An aspartate on a helix of the target, the anaerobic ribonucleoside-triphosphate reductase of Clostridiaceae, lay where the heavy-chain complementarity-determining regions (CDRs) of an antibody Fv converged. All structures and binding changes described here were predicted by a computational model rather than observed in experiments.

Target sequence: MKIIKRSGNIESFNLEKIRTSLENCANDVNVTLTEGDIKTILSDILSTLEKTRKDASPTSVYEIRGLIYTILINHKFETLCKAYMFEE

Starting Fv: VH: EVKLLESGGGLVKPGGSLKLSCTASGIIIAYKRMSWVRQIPEKRLEWVASIDVQGQAEYPDSVAGRFTISRDNVRNILYLQMSSLRSEDTALYYCARLNLPSYWGQGTLVTVSS VL: DIVMTQAAFSNPVTLGTSASISCRSTKSLQKYDGYNQLYWYLQKPGQSPQLLIYQASHLYSGVPNRFSSSGSGTDFTLRISRVEAEDVGVYYCAQGLEIPRTFGGGTKLEIK

Folding the sequences together gives this model.
């Protein structure tokens, strides 16, 4: 699966980059993410992408950030969500 | 482009005080854990302070009680207030983001000498 | 505190050949997620440190792929497969597992 970046460049989609970003943001705000929390968040991203497309169509950084927002809010990680969304 | 620029270093006598500043651009420090790291020239690096997004600070025992990290989120400036300075505090002081993405300033020299 | 140990000098290397730099910690750096919280930095002459490797094996953005890192737990090695003149400097390992964050003493890379 590919991802369209803000620049318009297309790269391979890499869940490990999302994991790293979440862990760094959690450390920034002193929030504990368990292994289970991270696995659930990543699984929810993938299942949502599969439901919204039938093939290996690219995702985008905007779609991923919107999914992360929704997932973090649903799991009550409001402080982490704020930190993740204001990255840049 | 992210830039971290330290200032406020200089010569100070033992027991004195000094306040370092780090002006940040291209990064909003209000949403990042930020740190100060010092280095005796051509010697080891030593972490000396971090501040998280909620304002909670952490220090090693070597400087605890003498150094205070703080920031001005409106002006995007990180500070290190140093008090009760000792000769072993002589070093080049870096403003740094140690988490990813990684950024380091160029350092400001603090010399503690009688 | 976690102590990070490096030799102060590498064996001098010829340009275009490989170099290896070792780092050892007094405690396993492996986190619950399997990732080792080890970082490699290069400090070129007159410059601030720059990150090369994070989590023991991941190449930081913009770093040439001739840099790599291996190891787990307490023993780690940075490898440079084709040393170039701009690789001269001091290489530091650092741990990100515990407070205080601690650095190795640095290993100076020398060219024959």
């Amino acid at each position: 699966m590919k991802i369209i970046k803000r620049s318009g460049n297309i790269e391979s989609f890499n869940l490990e980059k999302i994991r790293t970003s979440l862990e760094n943001c959690a450390n920034d705000v002193n929030v504990t993410l368990t292994e289970g929390d991270i696995k659930t968040i990543l699984s929810d991203i993938l299942s949502t992408l599969e439901k919204t497309r039938k093939d290996a169509s690219p995702t985008s950084v905007y779609e991923i950030r919107g999914l992360i927002y929704t997932i973090l809010i649903n799991h009550k990680f409001e402080t982490l969500c704020k930190a993740y969304m204001f990255e840049e | 482009e992210v830039k971290l620029l330290e200032s406020g270093g200089g010569l100070v006598k033992p027991g004195g005080s000094l306040k370092l500043s780090c002006t940040a651009s291209g990064i909003i420090i209000a949403y990042k854990r930020m740190s100060w790291v010092r280095q005796i020239p051509e010697k080891r690096l030593e972490w000396v302070a971090s501040i998280d997004v909620q304002g909670q600070a952490e220090y090693p025992d070597s400087v605890a009680g003498r150094f205070t990290i703080s920031r001005d989120n409106v002006r995007n400036i990180l500070y290190l207030q140093m008090s009760s300075l000792r000769s072993e505090d002589t070093a080049l002081y870096y403003c740094a983001r140690l988490n990813l993405p990684s950024y380091w300033g160029q350092g400001t020299l603090v010399t503690v000498s009688s | 505190d976690i102590v990070m140990t490096q030799a102060a000098f590498s064996n001098p290397v010829t340009l275009g050949t490989s170099a290896s730099i070792s780092c050892r910690s007094t405690k396993s750096l492996q986190k619950y997620d399997g990732y080792n919280q080890l970082y490699w930095y290069l400090q070129k002459p007159g410059q601030s440190p720059q990150l090369l490797i994070y989590q023991a094996s991941h190449l930081y953005s913009g770093v040439p792929n001739r840099f790599s890192s291996s190891g787990s737990g307490t023993d780690f090695t940075l490898r440079i497969s084709r040393v170039e003149a701009e690789d001269v400097g001091v290489y530091y390992c650092a741990q990100g597992l515990e407070i205080p964050r601690t650095f190795g003493g640095g290993t100076k890379l020398e060219i024959k």

Residues were numbered sequentially along each chain, without a standard antibody scheme. The aspartate, target D28, formed a salt bridge with heavy-chain R97 and was also contacted by heavy-chain R33, V53 and N99. Heavy-chain L100 rested against target N24 and heavy-chain Y31 against target F86, while light-chain Y32 and Y35 lay near target E35 and R19, respectively. Each variant made one replacement in the baseline, meaning the best design up to that point, and was compared with it.

## Variant 1: heavy-chain N99I

Heavy-chain N99, in CDR-H3, hydrogen-bonded to target N27 and D28. Replacing it with isoleucine decreased predicted affinity, and the baseline was kept. No reliable binding pose emerged. Isoleucine has no polar side-chain atoms, so it probably left the target's amide and carboxylate without a partner.

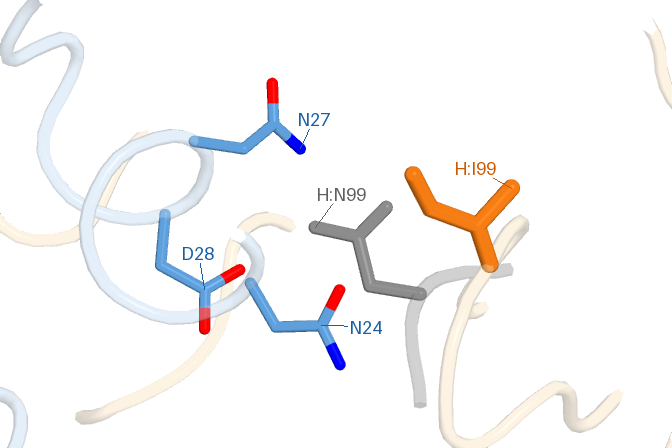
Heavy-chain N99I is shown with the old side chain in gray, the new one in orange and target N24, N27 and D28 in blue. Dashes in these pictures mark polar contacts in a single prediction; the text follows the consensus of the predictions, so the two can differ.

## Variant 2: light-chain Y35T

Threonine replaced light-chain Y35, a CDR-L1 residue that hydrogen-bonded to target E16 and lay against target R19. Predicted affinity decreased, so tyrosine was retained. The variant could not be placed with confidence. Threonine also carries a hydroxyl, but was probably too short to reach E16 or cover the arginine as a ring could.

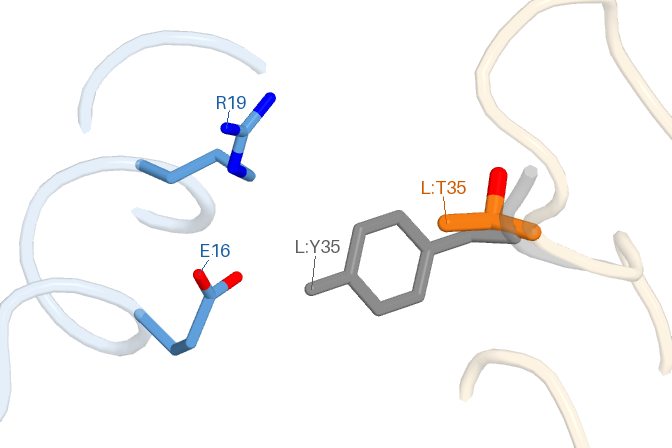
Light-chain Y35T is overlaid on the baseline pose beside target E16 and R19.

## Variant 3: heavy-chain D52E

Heavy-chain D52, in CDR-H2, only grazed target D28 and N30. Lengthening it to glutamate caused a large decrease in predicted affinity, and the variant was discarded. Its pose was uncertain, but the extra methylene may have crowded the interface or pushed a negative charge toward target D28.

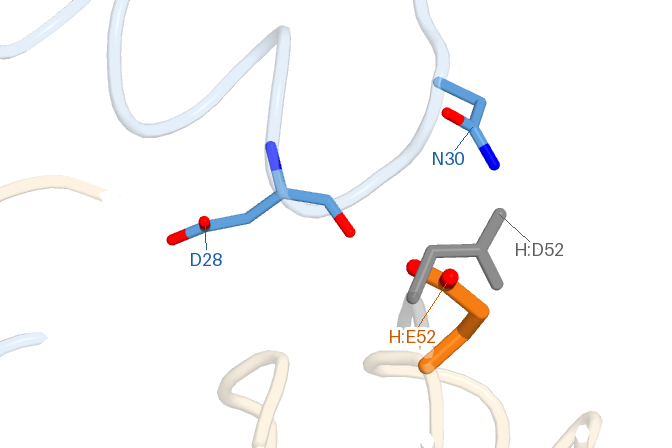
Heavy-chain D52E is shown with target D28 and N30.

## Variant 4: heavy-chain N99P

Proline took the place of heavy-chain N99, the hydrogen-bond partner of target N27 and D28. Predicted affinity decreased, and asparagine stayed. No dependable complex was obtained. Proline lacks the side-chain amide and restricts the backbone, so a change in loop shape may have compounded the loss of polar contacts.

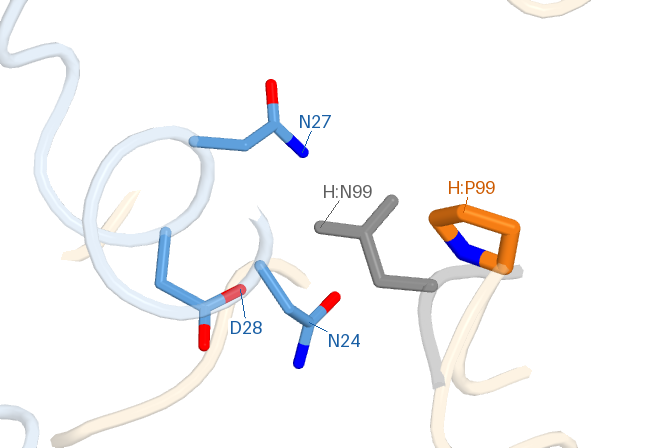
Heavy-chain N99P appears beside target N24, N27 and D28.

## Variant 5: heavy-chain S102Q

Heavy-chain S102, a CDR-H3 residue with no persistent target contact, was changed to glutamine. Predicted affinity increased, and this variant became the baseline. The glutamine made no lasting contact either, but heavy-chain N99 now packed against target N24. The benefit was therefore likely indirect, perhaps arising from a shift in how the loop sat.

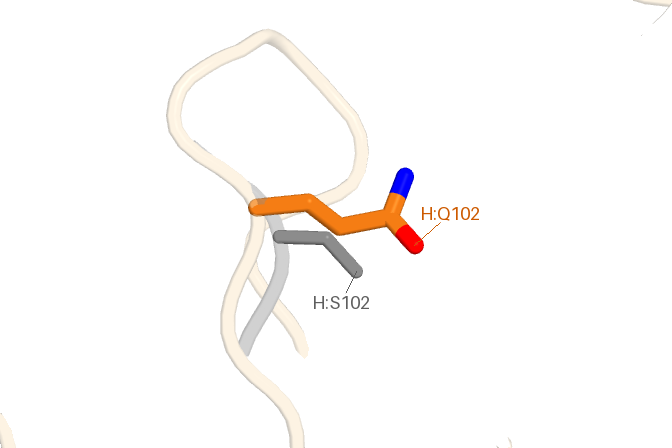
Heavy-chain S102Q is shown with no target residue near enough to draw.

## Variant 6: heavy-chain L100I

In CDR-H3, heavy-chain L100 nestled against target T20 and N24 and made a backbone hydrogen bond to N24. Exchanging it for isoleucine decreased predicted affinity, leaving the baseline unchanged. Those contacts survived, and light-chain Y54 gained packing against target T20, so the contacts did not explain the decrease.

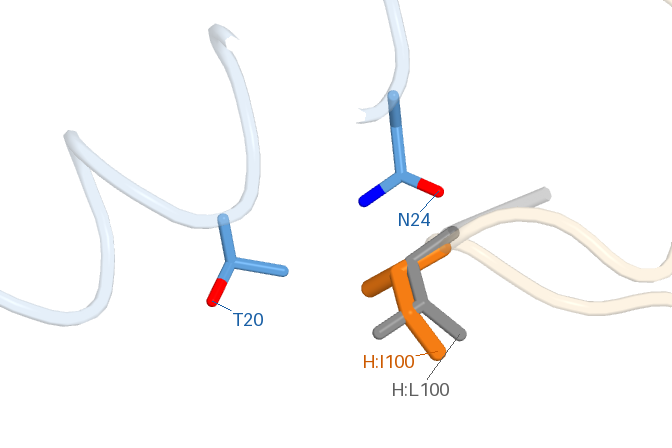
Heavy-chain L100I is drawn with target T20 and N24.

## Variant 7: heavy-chain N99H

Histidine was substituted for heavy-chain N99, which by now packed against target N24 and N27 and hydrogen-bonded to N27, D28 and the N24 backbone. Predicted affinity decreased sharply, and the replacement was dropped. The binding pose was unresolved. Although histidine can form hydrogen bonds, its ring probably did not fit the space or geometry that suited asparagine.

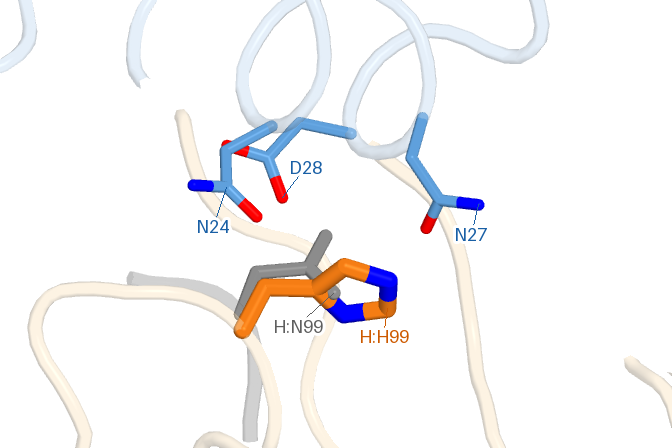
Heavy-chain N99H is shown near target N24, N27 and D28.

## Variant 8: light-chain Y54L

Light-chain Y54, a framework residue that brushed target T20, was replaced with leucine. The result was a decrease in predicted affinity, and tyrosine was kept. Leucine had no consistent contact with the target. The longer aromatic side chain may have helped close the edge of the interface or supported nearby loops.

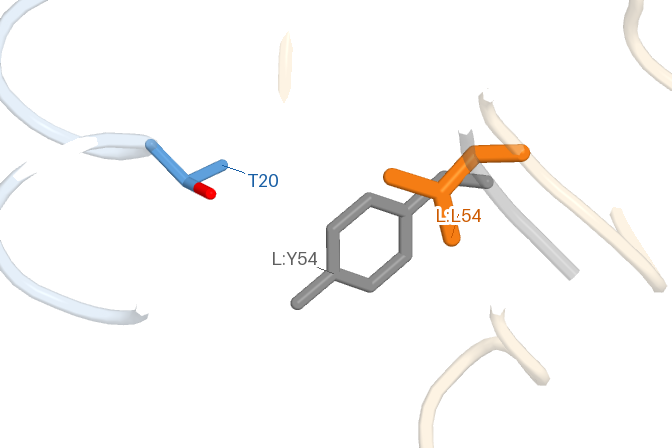
Light-chain Y54L appears with target T20.

## Variant 9: light-chain D33S

Serine replaced light-chain D33, a CDR-L1 residue lying close to the similarly charged target E23. Predicted affinity increased, and the replacement was carried forward. The serine lightly touched target E35, light-chain Y32 gained packing against target I38, and light-chain Y35 gained a hydrogen bond to target R19. Removing the carboxylate likely relieved repulsion and let the loop settle against the target.

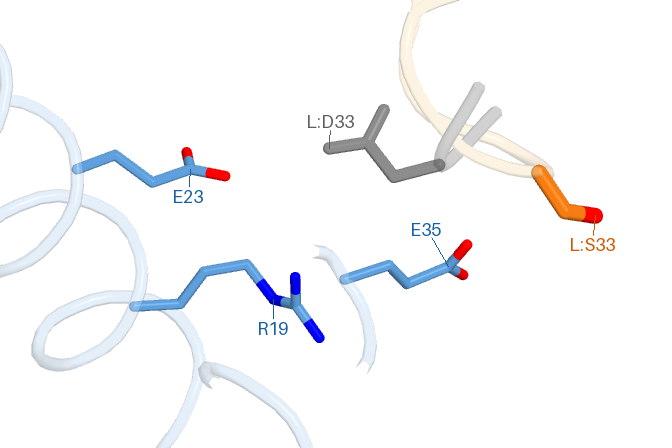
Light-chain D33S is shown with target R19, E23 and E35.

## Variant 10: heavy-chain D52A

Heavy-chain D52, still in marginal contact with target D28 and N30, was shortened to alanine. An increase in predicted affinity made this the new baseline. Alanine touched the same residues just as lightly, but hydrogen bonds appeared between heavy-chain R33 and target N30, and between light-chain Q55 and target R19. Together with the glutamate result, this suggested that a small, neutral residue suited the space beside target D28, although size and charge were not tested separately.

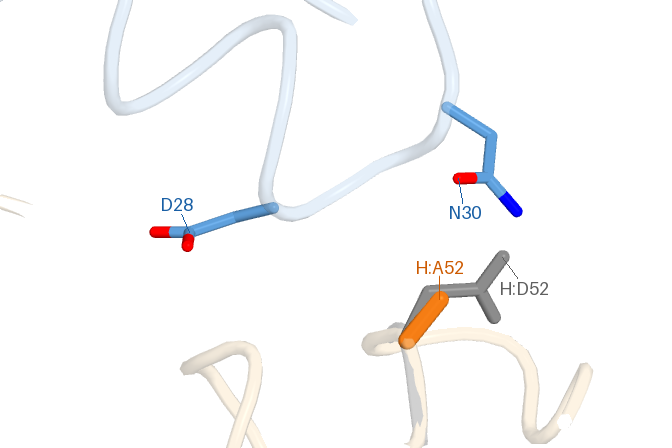
Heavy-chain D52A is drawn beside target D28 and N30.

## Variant 11: heavy-chain Y31I

Heavy-chain Y31, in CDR-H1, leaned on target F86. With isoleucine in its place, predicted affinity was essentially unchanged, and the baseline kept tyrosine. Isoleucine also packed against F86, suggesting that a nonpolar surface was sufficient here without an aromatic ring.

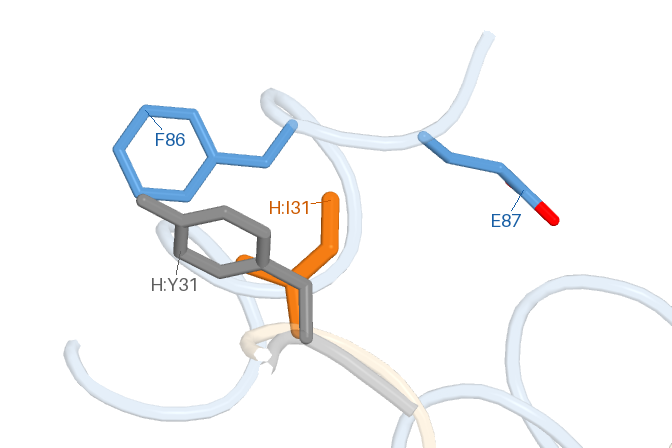
Heavy-chain Y31I is shown with target F86 and E87.

## Variant 12: heavy-chain R97Y

Tyrosine replaced heavy-chain R97, the CDR-H3 residue that formed a salt bridge with target D28. A large decrease in predicted affinity followed, and arginine was retained. No trustworthy pose was found. A neutral, rigid ring could not reproduce the charge pairing and probably left the target carboxylate poorly compensated.

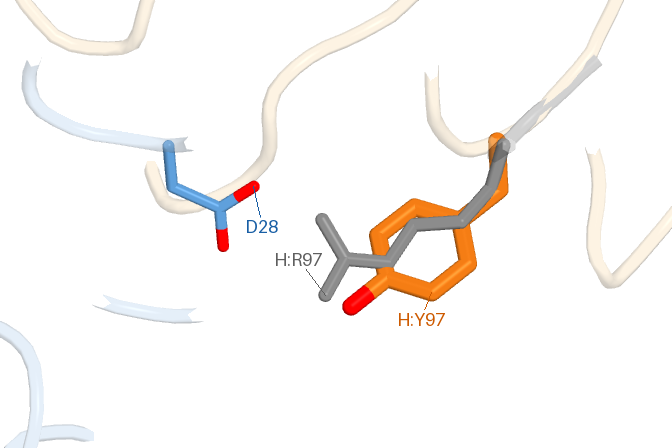
Heavy-chain R97Y is superimposed on the baseline pose next to target D28.

## Variant 13: heavy-chain I28H

Heavy-chain I28, in CDR-H1, had no stable contact with the target. Changing it to histidine increased predicted affinity, and the variant was adopted as the baseline. The histidine packed against target F86 and hydrogen-bonded to target E88, with both side-chain and backbone involvement. Heavy-chain K32 also gained a salt bridge to E88. A polar aromatic ring likely suited this target loop, which offered both a phenyl ring and a carboxylate.

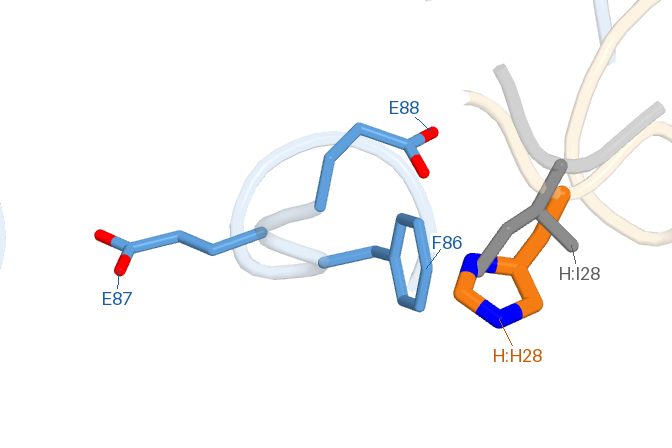
Heavy-chain I28H appears with target F86, E87 and E88.

## Variant 14: heavy-chain L100I

Isoleucine was introduced at heavy-chain L100 in the current baseline, where leucine packed against target N24 and bonded to it through the backbone. Predicted affinity decreased, as in variant 6, and leucine stayed. Both interactions persisted, and light-chain Q55 gained a hydrogen bond to target T20. The contacts again offered no explanation, though branching closer to the backbone may have strained the loop.

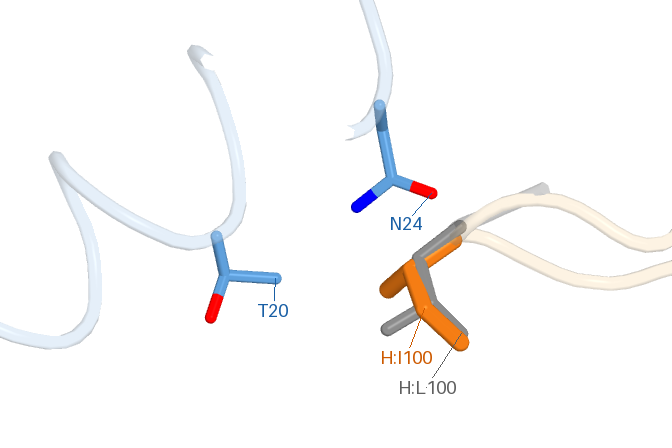
Heavy-chain L100I is shown beside target T20 and N24.

## Variant 15: heavy-chain H28E

Glutamate replaced heavy-chain H28, which lay against target F86 and hydrogen-bonded to target E88. This decreased predicted affinity, so histidine was kept. Glutamate only skimmed F86, and the salt bridge from heavy-chain K32 to target E88 disappeared. Repulsion between the glutamates, along with loss of the ring, was a plausible cause.

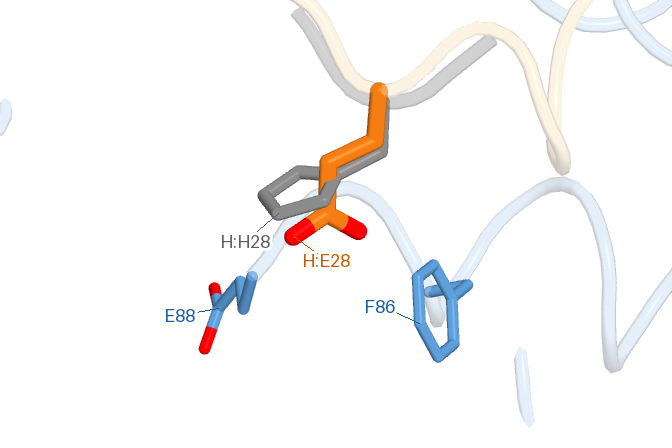
Heavy-chain H28E is drawn with target F86 and E88.

## Variant 16: light-chain H58G

Light-chain H58, in CDR-L2, made glancing contact with target E16 and R19. When it was changed to glycine, predicted affinity decreased, and the baseline stood. Glycine maintained no contact with the target. Even the faint histidine contacts may have contributed, or glycine may have made the loop more flexible.

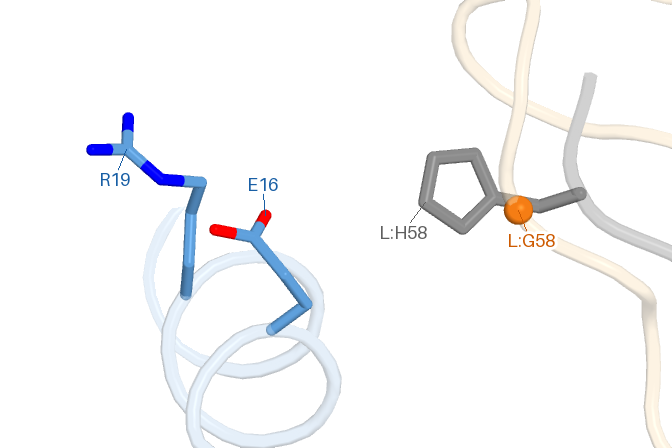
Light-chain H58G appears near target E16 and R19.

## Variant 17: heavy-chain Y31W

Heavy-chain Y31, resting against target F86, was enlarged to tryptophan. Predicted affinity remained about the same, and the replacement was not adopted. Tryptophan reached target K82 and A83 as well as F86. Because isoleucine, tyrosine and tryptophan performed similarly, covering F86 seemed to matter more than extending the contact.

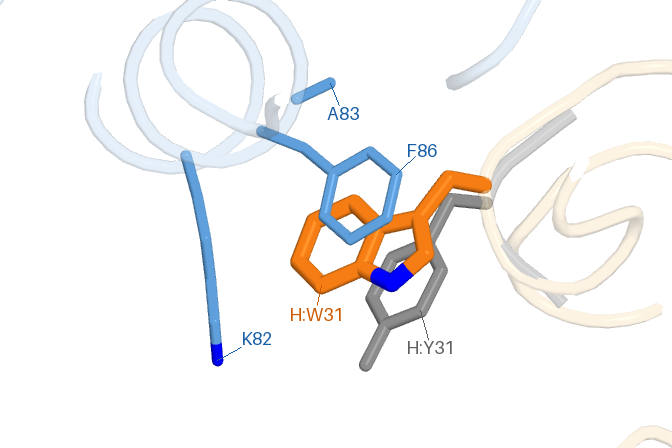
Heavy-chain Y31W is shown with target K82, A83 and F86.

## The final design and the preferences of the site

The best design overall was variant 13, which combined heavy-chain I28H+D52A+S102Q with light-chain D33S. Its predicted affinity showed a large increase over the starting Fv, and its interface was modelled with confidence.

Final Fv: VH: EVKLLESGGGLVKPGGSLKLSCTASGIHIAYKRMSWVRQIPEKRLEWVASIAVQGQAEYPDSVAGRFTISRDNVRNILYLQMSSLRSEDTALYYCARLNLPQYWGQGTLVTVSS VL: DIVMTQAAFSNPVTLGTSASISCRSTKSLQKYSGYNQLYWYLQKPGQSPQLLIYQASHLYSGVPNRFSSSGSGTDFTLRISRVEAEDVGVYYCAQGLEIPRTFGGGTKLEIK

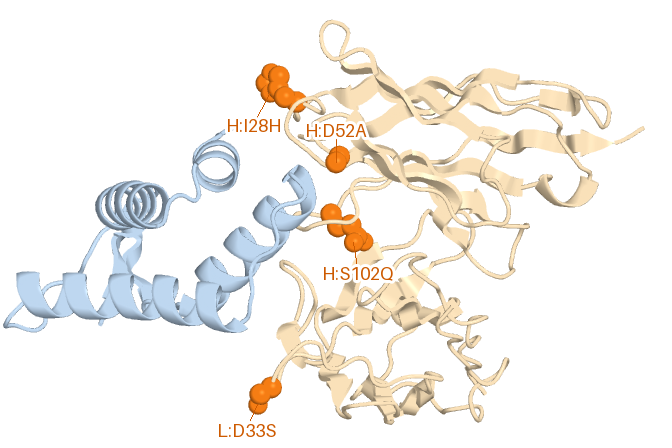
The final complex is shown with the target in pale blue, the Fv in pale orange and the side chains that differ from the start as orange spheres.

The predictions favored an interface centered on target N24, N27 and D28. It was carried by a positively charged arginine at heavy-chain 97, a compact amide at heavy-chain 99 and leucine at heavy-chain 100, apparently aided by glutamine at heavy-chain 102. Heavy-chain R33, V53 and Q54 also contacted this stretch but were never varied. At target F86 and E88, the predictions favored histidine at heavy-chain 28, accompanied by a salt bridge from heavy-chain K32, and accepted each hydrophobic side chain tried at heavy-chain 31. Near target E16, R19 and T20, they preferred the rings of light-chain Y35, Y54 and H58 to the smaller residues tested.

The main feature to avoid, according to the predictions, was negative charge facing the target's acidic residues. Alanine at heavy-chain 52, serine at light-chain 33 and histidine at heavy-chain 28 were each favored over a carboxylate. The predictions also argued against giving up the salt bridge to target D28, replacing heavy-chain N99 with a nonpolar or bulkier residue, and placing isoleucine at heavy-chain 100.